# Mutating a helical minibinder against a DUF3006 protein

The starting design was a helical minibinder of 93 residues that could not be placed on its target with any confidence. That target was a DUF3006 domain-containing protein from Methanomicrobia, and the sequence used may represent a single domain of it.

Target sequence: MKATLDRFEDGYAVLLIRDGETIEVDFPACLLPEGCEEGDILDITIKRDVESTEETRGQVSRLIEKLKKKGEERK

Starting binder: SAEDEEEERDIKNLMAGAIENGTVDILQAAFNVIDDIFKNNPTVAKALAVQFAQFEKVLNAKKGAKAATSKKDRRKNVIDTKKHVAKLKKLLQ

Computed backbone of the complex, before any changes:
């Protein structure tokens, strides 16, 4: 998606998203590519990392269930 | 006992996993399970009291960041969260 780099504020870049620039987003300036300036047009890609998300949830869920079973066995 | 040692290891692993990529909800679920275990096993509670207290500080800092109404306060809570996470990682070594 396209965004306009409107200005820099307090270590953030204020990005204006989509038609009419009605959505304002604060993005950490240190995460931008080198050389970004006010007035630049950025091409932004956001991808959901389902594999990493499910891996983390699975690990935590297994530990929670294991610990609940141990607590029941001690009763 | 061997059962207590395994449970301590599992609780440490749970805290480490939850802080790595944990949302407030994941951290809260982990906190509740550990708190329940500590109520029923004083030996494990005593062994991990310092680590669990630090885990609670991580949870509270993350709640504060989510609830913050200003950019300044949210950013401060994020910094505090990172500090508490780093300390907890050292305690879990």
């Amino acid at each position: 998606m396209k965004a306009t780099l409107d200005r820099f504020e307090d270590g953030y870049a204020v990005l204006l998203i989509r038609d009419g620039e009605t959505i304002e987003v604060d993005f950490p300036a240190c995460l931008l590519p080198e050389g970004c300036e006010e007035g630049d047009i950025l091409d932004i890609t956001i991808k959901r990392d389902v594999e990493s998300t499910e891996e983390t949830r699975g690990q935590v869920s297994r530990l929670i269930e294991k610990l609940k079973k141990k607590g029941e066995e001690r009763k | 006992s061997a059962e207590d040692e395994e449970e301590e290891r599992d609780i440490k692993n749970l805290m480490a996993g939850a802080i790595e990529n944990g949302t407030v909800d994941i951290l809260q679920a982990a906190f509740n399970v550990i708190d329940d275990i500590f109520k029923n096993n004083p030996t494990v509670a005593k062994a991990l009291a310092v680590q669990f207290a630090q885990f609670e500080k991580v949870l509270n800092a993350k709640k504060g960041a989510k609830a913050a109404t200003s950019k300044k306060d949210r950013r401060k809570n994020v910094i505090d969260t990172k500090k508490h996470v780093a300390k907890l990682k050292k305690l879990l070594q």

All structures and binding changes described here were predicted by a computational model, not measured. Each mutant was made from the baseline, the best design up to that point, and compared with it. Mutations always refer to the binder.

## A65V

A65, in helix 3, was replaced by the larger, branched valine. With no settled pose, the alanine had no identifiable partner. The mutation was predicted to be neutral and was not kept. The binder's placement remained uncertain, so contacts offered no explanation.

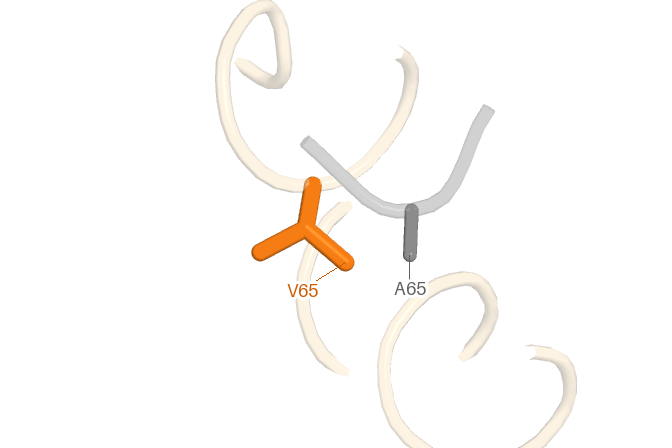
Close-up of A65V, with the old side chain gray and the new one orange; target residues, blue in other close-ups, are too distant to be drawn. In every panel, a dashed line is a polar contact in that particular model; the description keeps to bonds found in a majority of the models.

## R75N

In helix 4, the long, positive R75, whose contacts could not be assigned, became a short, neutral asparagine. This mutant performed about as well as the baseline in silico and was set aside. It too lacked a reliable pose, so it said little about the arginine's role in a docked binder.

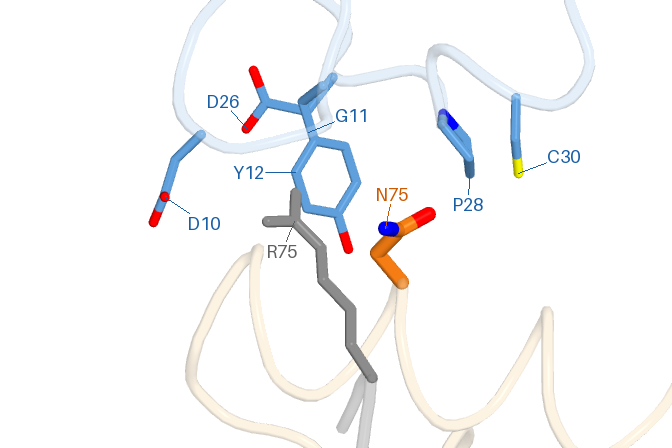
R75N is shown with target residues D10, G11, Y12, D26, P28 and C30.

## N13Q/D80L

This pair lengthened an amide in helix 1 and exchanged an acid for leucine in helix 4. Neither original residue had a dependable contact. The mutant was predicted to bind worse, and the starting design remained the baseline. No clear pose emerged to explain the decline, and neither mutation could be singled out.

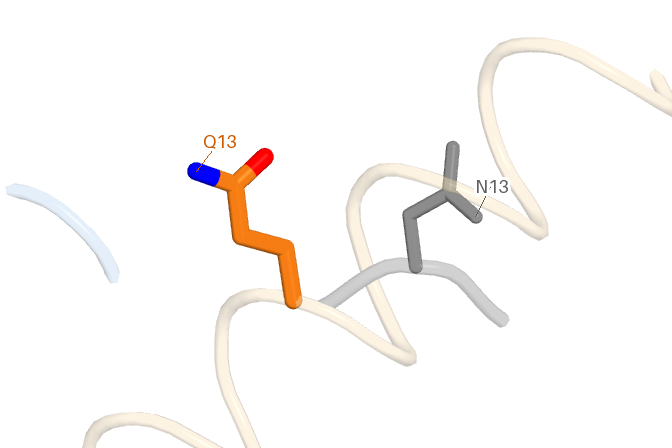
N13Q is shown with the old binder laid onto the new pose and no target residue near enough to draw.

## N21L

The polar N21 of helix 1, also without an assignable partner, was changed to leucine. The mutant outperformed the starting design in silico and became the baseline.

The binder now took a defined position, with L21 against T56, R57 and V60 on a target helix. Leucine is close to asparagine in size but has no amide needing water or hydrogen-bond partners. It probably suited the nonpolar patch offered by the valine, the threonine's methyl group and the arginine's aliphatic stem.

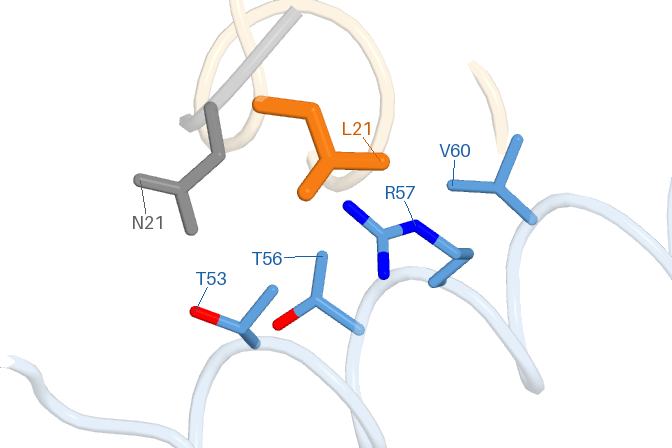
N21L is shown beside target T53, T56, R57 and V60, with the old binder laid onto the new pose.

## E6D

E6, in helix 1, formed salt bridges with target K66 and K70. Shortening it to aspartate left predicted binding essentially unchanged, and glutamate stayed. D6 had no lasting target contact, and binder D10 lost its packing against target L67. The salt bridges apparently added little, as is common when water competes for charged groups.

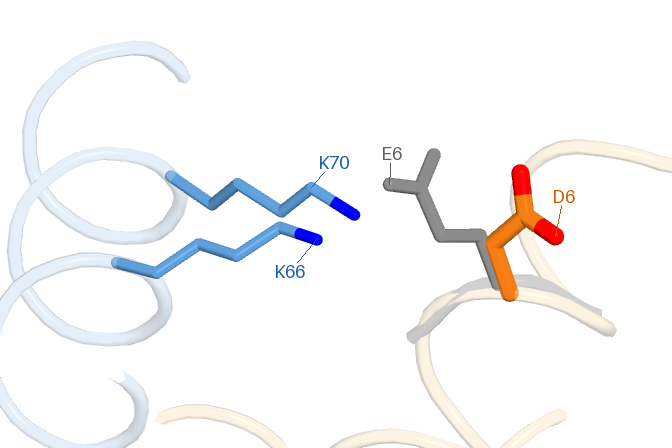
E6D is shown with target K66 and K70.

## I79V

I79 of helix 4 rested against target Y12 and was trimmed to valine. The change was computed to be neutral and was not adopted. V79 only grazed the tyrosine. Binder R75 and K82 lost their packing against target D26 and C30, respectively, while binder K71 gained a salt bridge to D26. These shifts may have offset one another.

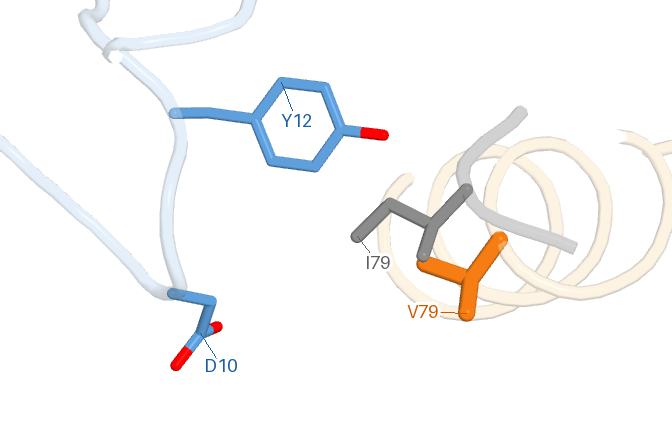
I79V is shown with target D10 and Y12.

## V78T

The neighboring V78 also lay against target Y12. Threonine, which replaces one of its methyl groups with a hydroxyl, was predicted to bind about equally well, so the baseline stood. T78 preserved the packing and added a hydrogen bond to Y12, which may only have repaid the cost of taking the hydroxyl out of water.

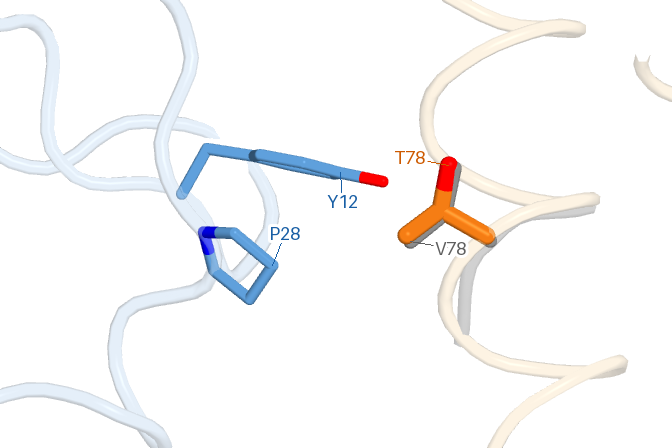
V78T is shown with target Y12 and P28.

## E3D

Near the start of helix 1, E3 brushed target K70 and R74. Its replacement by aspartate was predicted to be neutral and was not carried forward. D3 kept a faint contact with K70, and binder N41 came to lie against target R74. Position 3 seemed too peripheral for the acid's length to matter.

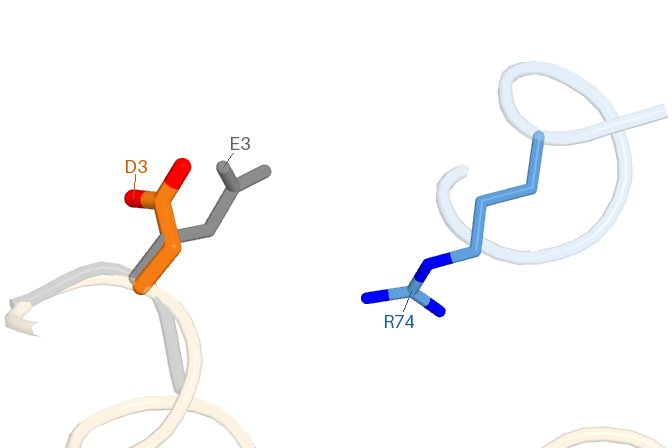
E3D is shown with target R74.

## V78L

Binder V78, still in contact with target Y12, was next enlarged to leucine. The mutant neither outperformed nor underperformed in silico, and valine remained. L78 touched Y12 only lightly, while target D26 exchanged packing with binder R75 for a salt bridge with binder K71. Taken with V78T, this suggested a tolerant position.

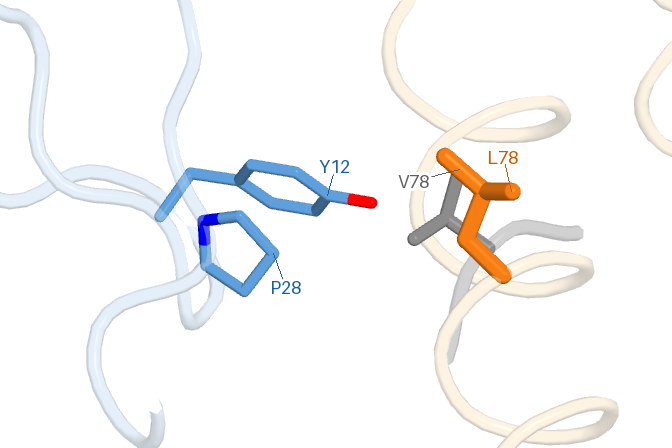
V78L is shown with target Y12 and P28.

## I11F

I11, in helix 1, leaned on target L67 and was replaced by the aromatic phenylalanine. Computed binding was about the same, leaving the baseline in place. F11 still met L67, but binder V33 shifted from target L67 to I64. Binder L21 lost its packing with target V60, as did binder R75 with target D26. The ring seemed to redistribute contacts without improving the overall fit.

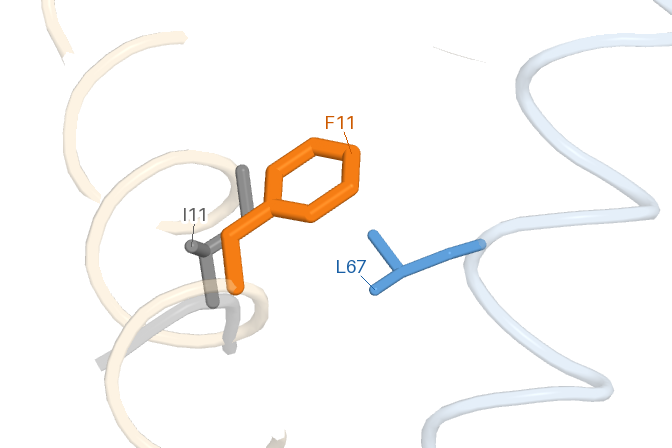
I11F is shown with target L67.

## N13H

N13 of helix 1 made only glancing contact with target Q59 and L63. Histidine here was predicted to be neutral and was not retained. H13 merely skimmed L63, consistent with a position at the rim of the interface.

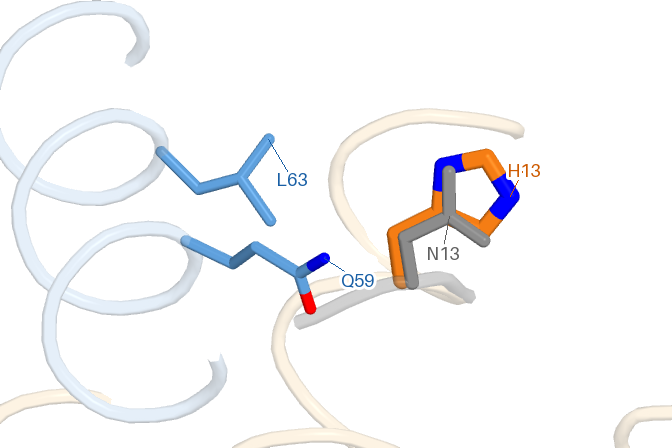
N13H is shown with target Q59 and L63.

## I37T/I79L

I37 of helix 2, packed against target L67, became the smaller, polar threonine, while I79, against target Y12, became leucine. Together these mutations were computed to be favorable, and both joined N21L in the baseline.

T37 had little contact with L67, whereas L79 stayed on Y12. Binder E7 took over from binder D10 in packing against target L67, and binder V33 gained contact with target I64. The smaller residue at 37 may have let the helices settle differently, or leucine's branching may have fitted the tyrosine better. Neither mutation was tested alone, so the credit belonged to the pair.

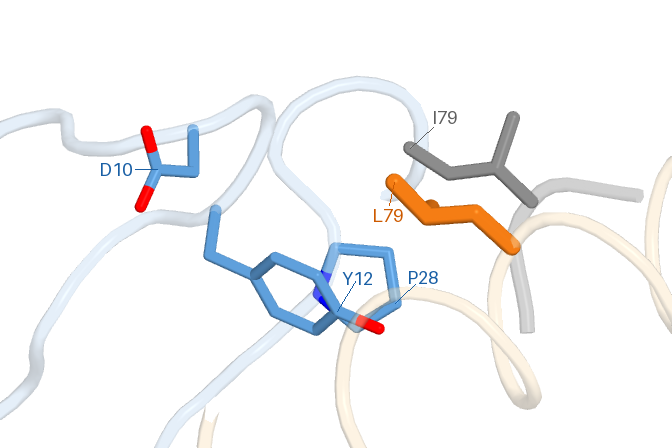
I79L is shown with target D10, Y12 and P28.

## K82I

K82, in helix 4, lay across target C30 and L31. With isoleucine in its place, the design was predicted to bind more tightly and became the new baseline.

I82 packed against target P28 and C30. These residues present a largely nonpolar surface with no negative charge to reward a lysine, so a compact hydrocarbon side chain probably covered them at a lower cost in desolvation.

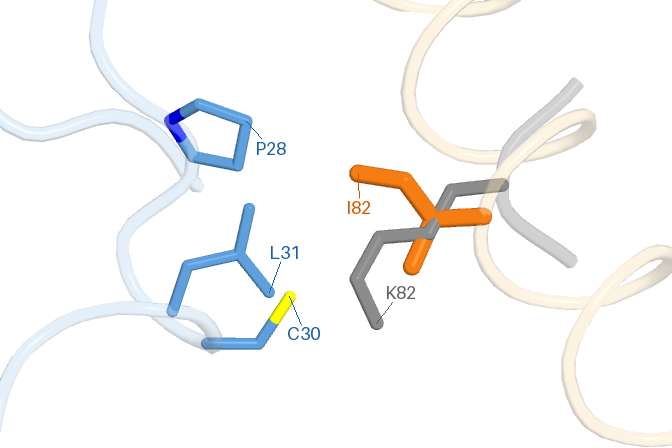
K82I is shown with target P28, C30 and L31.

## I82L

I82, seated on target P28 and C30, was exchanged for its isomer leucine. The mutant roughly matched the baseline in silico, and isoleucine was kept. L82 held on to P28 but not C30, suggesting that nonpolar character mattered more here than exact branching.

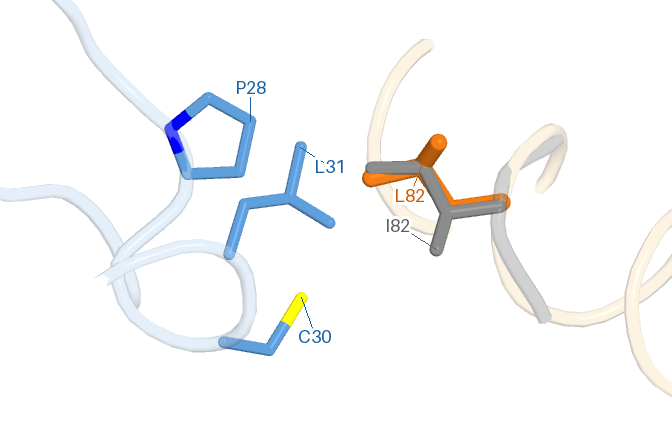
I82L is shown with target P28, C30 and L31.

## A18I/I26V

A18 of helix 1 and I26 of helix 2 each just reached target V60. The first was enlarged to isoleucine and the second reduced to valine. The combination was predicted to be deleterious and was dropped.

I18 now pressed on V60, but binder L21 lost its packing against target T56, R57 and V60. Added bulk at 18 may have displaced the leucine, about one helical turn away, although a contribution from I26V could not be excluded.

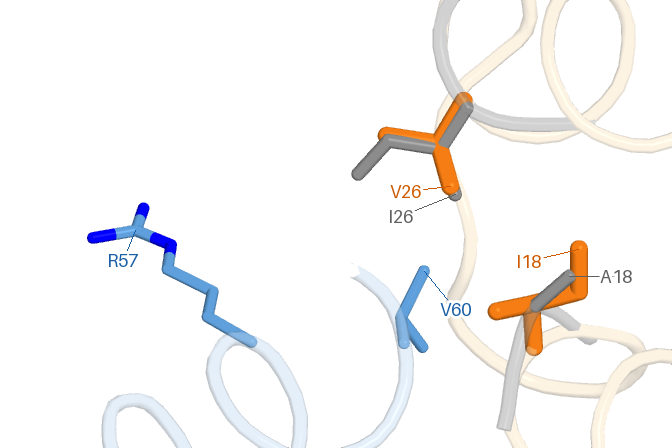
A18I/I26V is shown with target R57 and V60.

## A18Y

A18, with its slight contact to target V60, was then changed on its own to tyrosine. This mutant underperformed in silico, and alanine stayed.

Y18 lay against target T56 and V60, and binder L21 again lost its hold on T56, R57 and V60. Both mutants with a larger residue at 18 thus traded the leucine's contacts for new ones. The likely value of alanine was the room it left for L21.

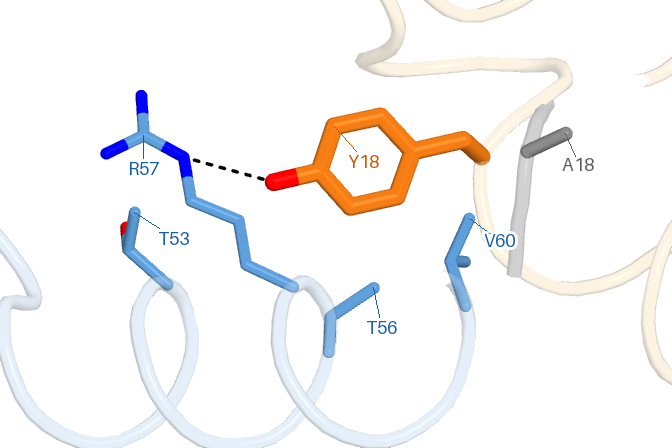
A18Y is shown with target T53, T56, R57 and V60.

## L21N

L21, which sat against target T56, R57 and V60, was returned to asparagine. The mutant was predicted to bind more weakly, so leucine was retained.

N21 touched T56 and formed a hydrogen bond with it, but no longer packed against R57 or V60. Binder E7 also lost its packing on target L67. The hydrogen bond apparently could not replace the broader nonpolar contact, in agreement with N21L.

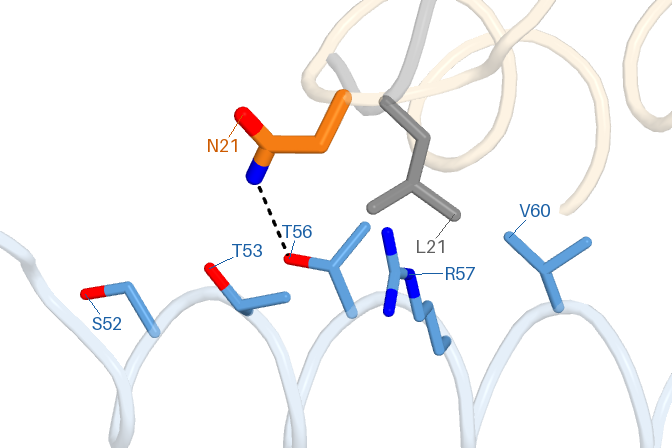
L21N is shown with target S52, T53, T56, R57 and V60.

## The final design and what the target favors

The best design carried N21L/I37T/I79L/K82I. It was predicted to bind far better than the starting design, through a confidently modelled interface.

Final binder: SAEDEEEERDIKNLMAGAIELGTVDILQAAFNVIDDTFKNNPTVAKALAVQFAQFEKVLNAKKGAKAATSKKDRRKNVLDTIKHVAKLKKLLQ

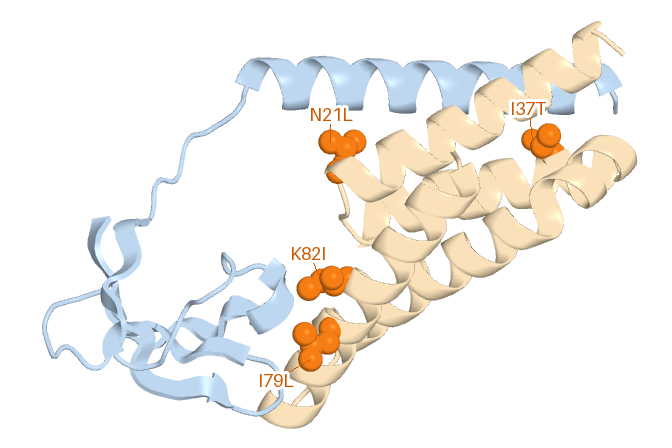
The whole final complex is shown with the target pale blue, the binder pale orange and the side chains that differ from the start as orange spheres.

The predictions favored nonpolar coverage of two regions of the target. Along the target helix, binder L21 met T56, R57 and V60, and binder L14 met V60, L63 and I64. Binder I11 lay on target L67, and binder V33 on I64, L67 and K68. The preference for leucine over asparagine at 21 was the best supported, having been tested in both directions. The roles of L14 and V33 rested on modelled contacts alone.

In the second region, binder V78 and L79 covered target Y12, and binder I82 covered target P28 and C30. Position 82 favored an aliphatic side chain over lysine, while 78 accepted valine, threonine or leucine. Leucine at 79 was supported only in company with threonine at 37.

Charged residues bordered these patches. Binder E6 and D10 paired with target K66, and binder E7 with target R74. Binder R75 formed salt bridges with target E9, D10 and D26 and a backbone hydrogen bond to Y12, though it was never varied in a docked design.

Overall, the predictions favored leucine at 21, isoleucine or leucine at 82, and a small residue at 18. They gave no reward for extra bulk at 11 or 78, or for the substitutions at rim positions 3, 6 and 13. They argued against a lysine facing target P28 and C30, a polar amide at 21, and bulk at 18 that lifts L21 off the target helix.